# Side-chain changes in a minibinder for a Nevskiaceae protease

The target is an ATP-dependent zinc protease from Nevskiaceae, possibly a single domain of it.

Target sequence: MVLPALGWREWVSLPGLGIRQIKAKVDTGARTSAIHAVRIERPSPKRVRFAVRPLQKSTEEIWCEAELIDERWVSDSGGHRELRPVIHTPLILGPHRWQIEVTLTARDNMLFRMLLGRTALEDRYVVDPAASFLMGKRK

Starting binder: QRLSRAEVDRLQERYDYLEDKEEDQGYISAEENRELAAAVDTLQAALSELGLESQEELSAYYRR

All structures and binding effects here are computed rather than measured, and they may be mistaken.

## Round 1

The binder receives Glu23→Ala/Gln44→Arg/Leu52→Ala/Ser54→Tyr. Glu23 forms a salt bridge with target Lys57, and Gln44 hydrogen-bonds to target Lys25 and the Met110 backbone; the two loop residues only graze the target.

The prediction is a far worse binder, with no reliable docking. Losing a salt bridge and placing arginine beside a lysine could both contribute. The starting design remains the running best.

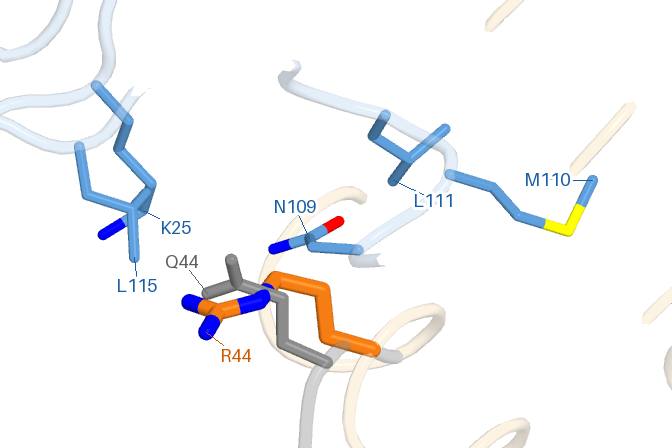
Gln44→Arg near target Lys25, Met110 and Leu111, with the old side chain gray, the new one orange and target residues blue. Only one of the repeated predictions is pictured each time, with dashes for its possible hydrogen bonds; the description keeps to bonds found in a majority of the models.

## Round 2

Ile28→Met/Leu52→Asp changes two loop residues that brush target Arg9 and Asn109, respectively.

Predicted binding strength persists at about the same level, and neither mutation is kept. Asp52 pairs with target Arg107, but binder Gln44 loses target Met110 and binder Leu47 loses target Leu111, perhaps cancelling the benefit.

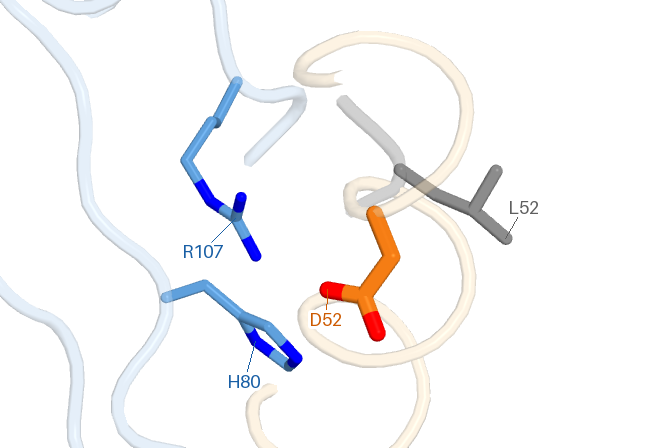
Leu52→Asp near target His80 and Arg107, with the old binder overlaid on the new pose.

## Round 3

Ala30→Gly/Ala37→Tyr alters helix 2, where Ala30 skims target Ala130 and Ala37 rests against target Trp8.

The pair is predicted to disfavor binding and is dropped. Tyr37 still meets Trp8, but salt bridges to target Lys25 and Lys57 disappear. The ring may shift the binder, or glycine may loosen the helix.

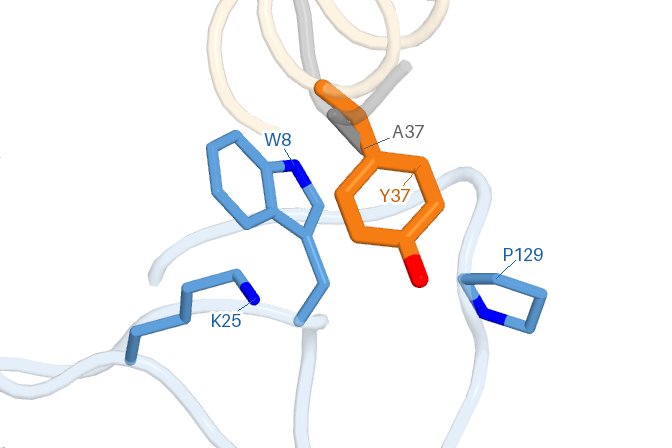
Ala37→Tyr with target Trp8, Lys25 and Pro129.

## Round 4

Next comes Tyr15→Leu/Val40→Phe. Tyr15 lightly contacts target Gln56 and Leu111, while Val40 nestles among target Trp8, Lys25, Leu111 and Phe112.

The variant shows a large predicted loss in affinity relative to the running best, which stands. No dependable complex emerges. Phenylalanine may overfill the space around position 40, although the two mutations are not separated.

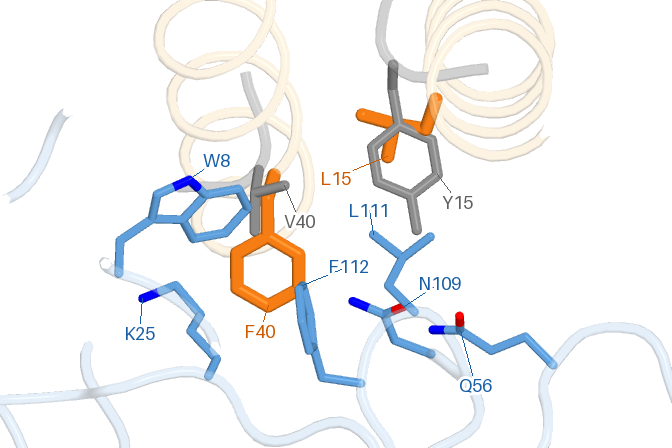
Tyr15→Leu/Val40→Phe amid target Trp8, Lys25, Gln56, Leu111 and Phe112.

## Round 5

In Asn33→Asp/Glu53→Pro, the original Asn33 hydrogen-bonds to target Trp8, Ser132 and the Ala130 backbone. Glu53, in a loop, hardly reaches target Asp108.

Predicted binding moves upward, making this the running best. Asp33 retains the bonds to Trp8 and Ser132 and adds a salt bridge with target Arg9. Pro53 lies against Asp108, removing a negative charge near that acid. Either change could outweigh the contacts lost to target Lys57, Phe133 and Lys137.

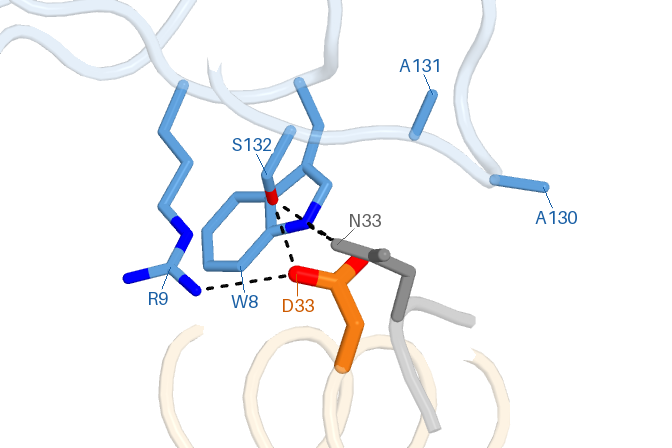
Asn33→Asp with target Trp8, Arg9, Ala130, Ala131 and Ser132.

## Round 6

Glu22→Phe replaces a helix 1 residue that forms a salt bridge with target Arg9.

The mutation is classed as strongly affinity-reducing in the prediction, yields no trustworthy pose, and is discarded. This particular design may depend on the charge pair, which an aromatic ring cannot supply.

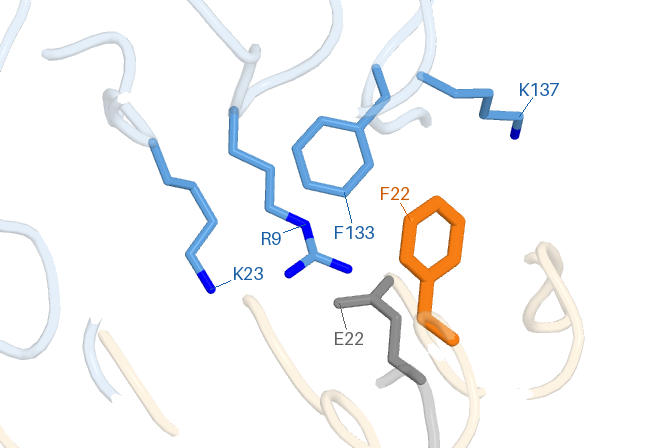
Glu22→Phe near target Arg9, Lys23, Phe133 and Lys137.

## Round 7

Ala39→Val enlarges a helix 2 residue with no persistent target contact.

The result is a better predicted binder and the new running best. Val39 also stays clear of the target, yet binder Tyr15 gains a hydrogen bond to target Gln56, and binder Leu47 settles against target Asn109. The effect is presumably indirect, perhaps through packing between the binder's helices.

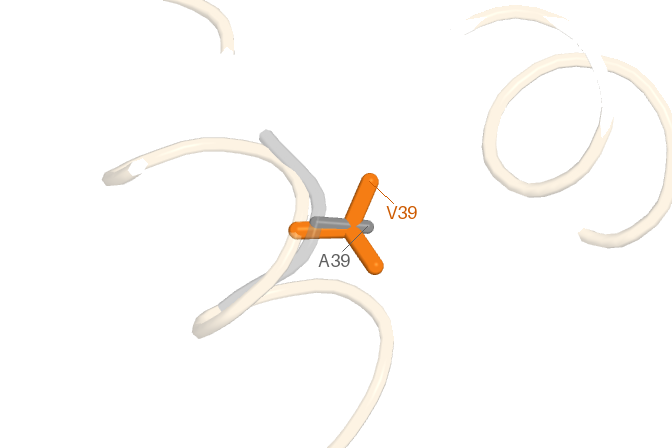
Ala39→Val, with no target residue near enough to draw.

## Round 8

Asp24→Glu/Leu47→Met changes one residue lacking steady target contact and another, Leu47, that leans on target Asn109.

Predicted binding strength grows, and both mutations are carried forward. Glu24 makes no lasting contact, whereas Met47 reaches target Leu111 as well as Asn109. The backbone of binder Leu52 also bonds to Asn109. Flexible methionine may follow this target loop more closely, though Glu24 could help by favoring a helix.

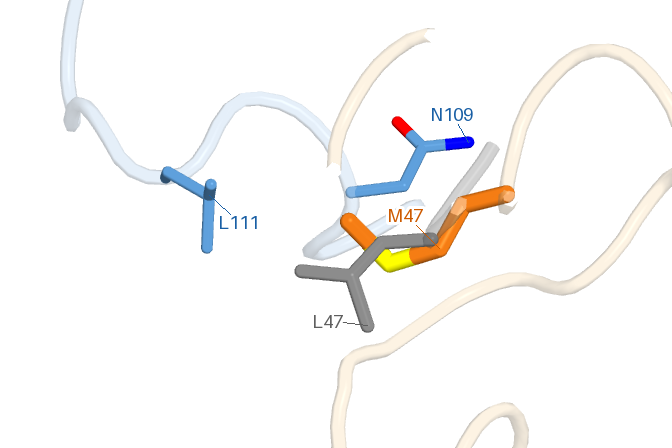
Leu47→Met beside target Asn109 and Leu111.

## Round 9

Leu36→Pro falls within helix 2, where the leucine lies against target Trp8.

The mutation is predicted to strongly disfavor binding, leaves the docking uncertain, and is rejected. Proline lacks the backbone NH a helix needs, so it probably distorts the main binding helix while also removing leucine's nonpolar contact.

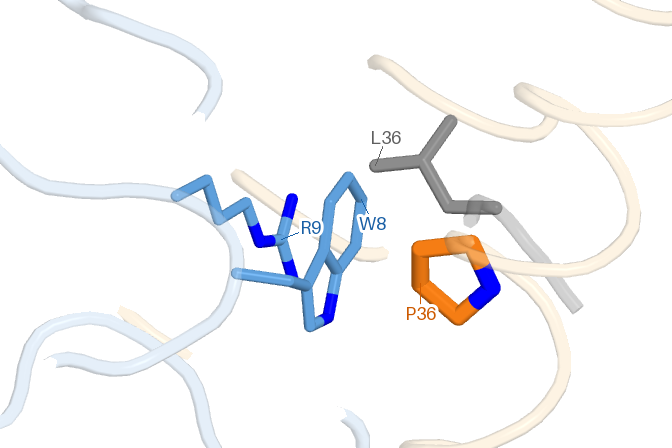
Leu36→Pro near target Trp8 and Arg9.

## Round 10

The mutations are Val40→Thr/Ser48→Ala. Val40 contacts target Lys25, Leu111 and Phe112; Ser48 touches target Asp76 and hydrogen-bonds to target Ser77 and His80.

The variant is expected to lose affinity, so the running best stays. Thr40 keeps the same neighbors but brings a hydroxyl into largely nonpolar surroundings. Ala48 loses the hydrogen bonds and only skirts that target region. Both are plausible costs.

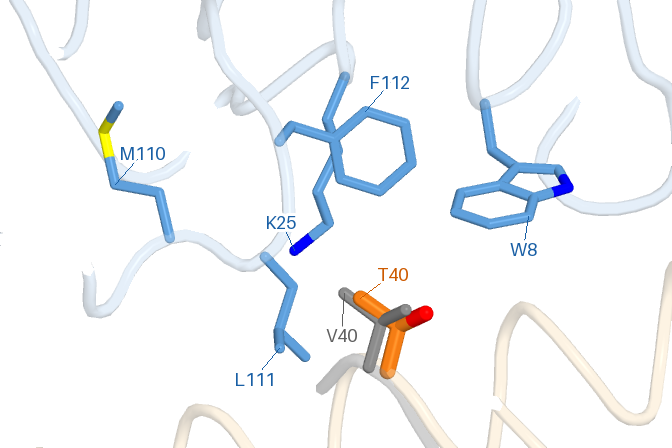
Val40→Thr among target Trp8, Lys25, Met110, Leu111 and Phe112.

## Round 11

Asp33→Ser/Glu49→Gln removes two acids. Asp33 engages target Trp8, Arg9 and Ser132, while Glu49 sits at the fringe of target Ser77, Gly78 and His80.

Predicted binding moves sharply downward, and the pair is set aside. Ser33 still hydrogen-bonds to Trp8 and Ser132 but loses the Arg9 salt bridge; Gln49 remains peripheral. Hydrogen bonds alone may not replace the fit and charge of aspartate.

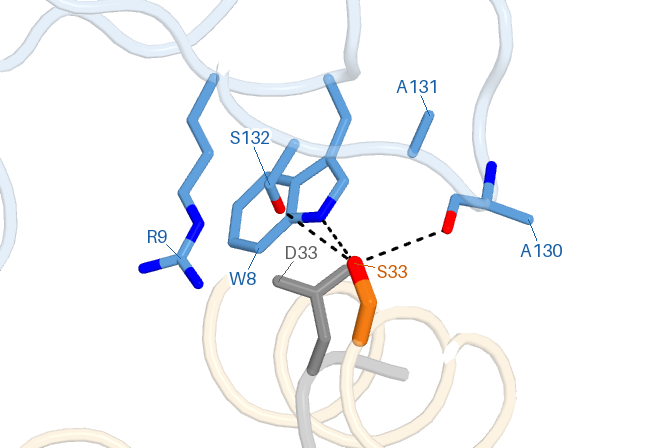
Asp33→Ser with target Trp8, Arg9, Ala130, Ala131 and Ser132.

## Round 12

Glu23→Arg/Leu36→Lys introduces two positive charges. Glu23 currently touches target Lys57 and pairs with target Arg138, and Leu36 adjoins target Trp8.

The computed classification is strongly affinity-reducing, with no convincing bound arrangement, and neither mutation survives. Arg23 would face like charges, while Lys36 would put a charge on a nonpolar contact near target Arg9.

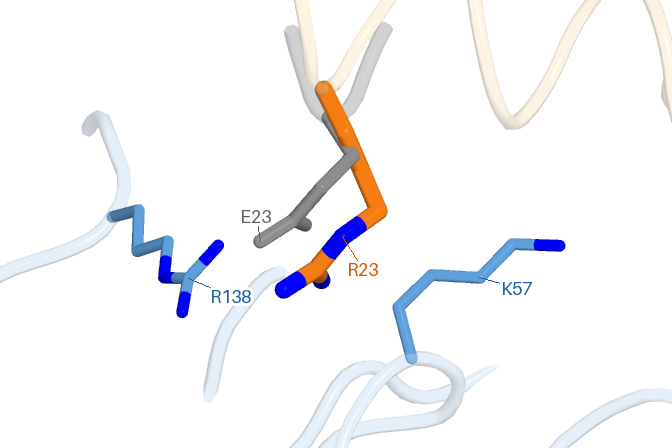
Glu23→Arg near target Lys57 and Arg138, with the variant overlaid on the earlier design's pose.

## Round 13

Tyr15→Phe/Ile28→Val trims two side chains. Tyr15 now rests on target Leu111 and hydrogen-bonds to its backbone and to target Gln56. Ile28 is marginally in contact with target Arg9.

This is a worse predicted binder and is not retained. Phe15 preserves the packing but, lacking a hydroxyl, forfeits both hydrogen bonds. That is the likelier cause, since Val28 grazes Arg9 much as isoleucine does.

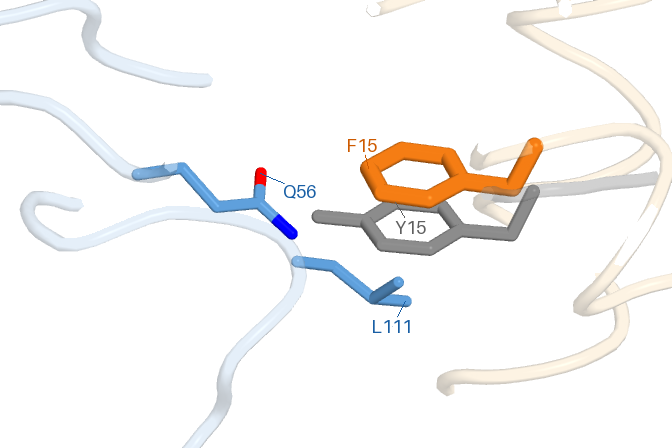
Tyr15→Phe beside target Gln56 and Leu111.

## Round 14

The binder takes Tyr15→Ala/Asp20→Glu/Glu23→Asp/Val40→Leu. Tyr15 engages target Gln56 and Leu111, Asp20 and Glu23 pair with target Lys57 and Arg138 respectively, and Val40 meets target Lys25, Leu111 and Phe112.

Predicted binding strength shrinks greatly, no credible pose is found, and the running best holds. Even conservative swaps alter reach and shape, and alanine removes the tyrosine ring altogether. No single cause can be identified.

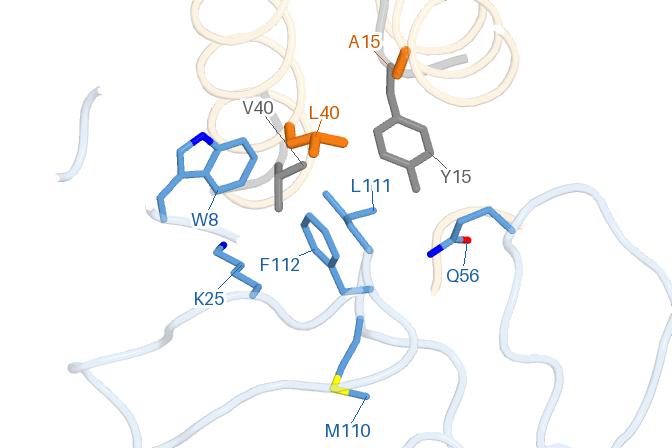
Tyr15→Ala/Val40→Leu amid target Trp8, Lys25, Gln56, Leu111 and Phe112.

## Round 15

Asp33→Glu/Pro53→Ile lengthens the acid that binds target Trp8, Arg9 and Ser132, and replaces a proline that touches target Arg107 and shares a backbone hydrogen bond with target Asp108.

The combination is predicted to strongly disfavor binding and is abandoned. Glu33 keeps its bonds to Trp8 and Ser132 but loses Arg9, while Ile53 loses the backbone bond. The longer acid may fit poorly, or branched isoleucine may hinder the loop.

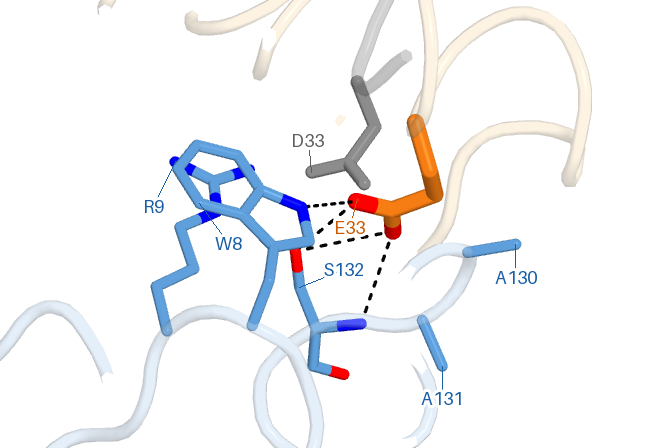
Asp33→Glu with target Trp8, Arg9, Ala130, Ala131 and Ser132.

## Round 16

The set is Gln12→Asn/Glu22→Phe/Gln44→Leu/Pro53→Gly. Gln12 has no steady partner, and Glu22 pairs with target Arg9 and Lys23. Gln44 hydrogen-bonds to target Lys25 and Met110, and Pro53 contacts target Arg107 and Asp108.

The variant shows a predicted gain in affinity and becomes the running best. Asn12 stays off the target, Phe22 meets target Phe133, and Leu44 lies against target Lys25 and Leu111. Gly53 forms a backbone hydrogen bond with Met110, possibly aided by its flexibility.

Glu22→Phe alone was strongly unfavorable in round 6, so context evidently matters. Here binder Glu19 takes up a salt bridge with Arg9, which may compensate. None of the four mutations can claim the gain individually.

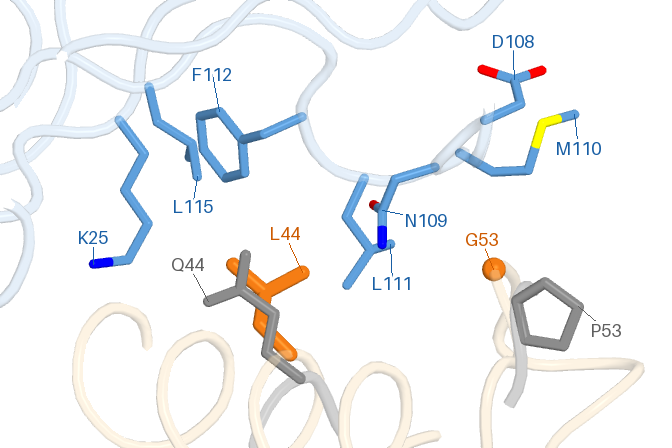
Gln44→Leu/Pro53→Gly near target Lys25, Asp108, Asn109, Met110 and Leu111.

## Round 17

In Asp33→Asn/Val40→Phe/Gln55→Tyr/Glu57→Asp, the original Asp33 hydrogen-bonds to target Trp8 and Ser132, and Val40 contacts target Trp8, Lys25 and Phe112. Gln55 touches target Leu111, while Glu57 has no stable partner.

Predicted binding turns steeply downward, without a reliable complex, and the set is dropped. Asparagine was tolerated at position 33 in the starting design, so crowding by Phe40, also present in round 4, is a likelier suspect. Tyr55 could contribute too.

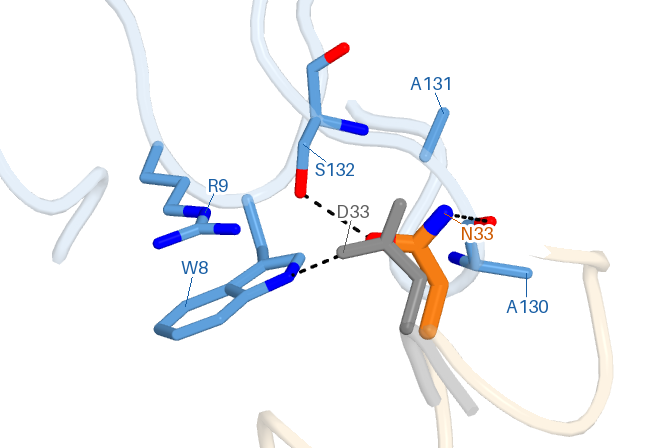
Asp33→Asn with target Trp8, Arg9, Ala130, Ala131 and Ser132.

## What the target wants from a binder

The best design overall comes from round 16. It is predicted to bind far better than the start, with a confidently modelled interface.

Final binder: QRLSRAEVDRLNERYDYLEDKFEEQGYISAEEDRELAAVVDTLLAAMSELGLGSQEELSAYYRR

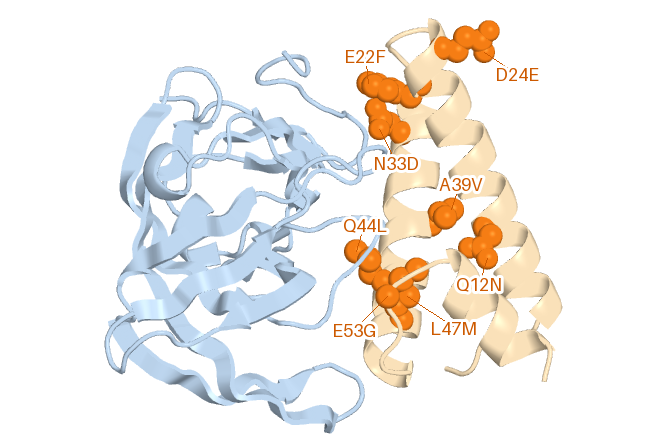
The final complex, with the target pale blue, the binder pale orange and side chains that differ from the start as orange spheres.

The predictions favor an unbroken helix 2 with a nonpolar face. Binder Leu36, Ala37 and Val40 cover target Trp8, while binder Leu43, Leu44 and Met47, joined by Tyr15 and Gln55, surround target Leu111. Position 40 appears to need a compact hydrophobe: every variant carrying phenylalanine, leucine or threonine there fares worse, though always alongside other mutations.

Around this core, the predictions favor acids facing the target's basic residues: binder Glu19 with Arg9 and Lys23, Glu23 with Lys57, and Asp41 with Lys25. Aspartate is preferred at binder position 33, hydrogen-bonding to target Trp8 and Ser132, and tyrosine at position 15. Binder Gly53 near target Met110 and binder Phe22 against target Phe133 suit the final combination, while binder Val39 helps without touching the target.

The predictions argue against proline within helix 2, added bulk at binder positions 37 and 40, and positive charges at 23, 36 or 44. Most of these cautions come from combined mutations, and position 22 shows that a side chain's value can depend on the rest of the design.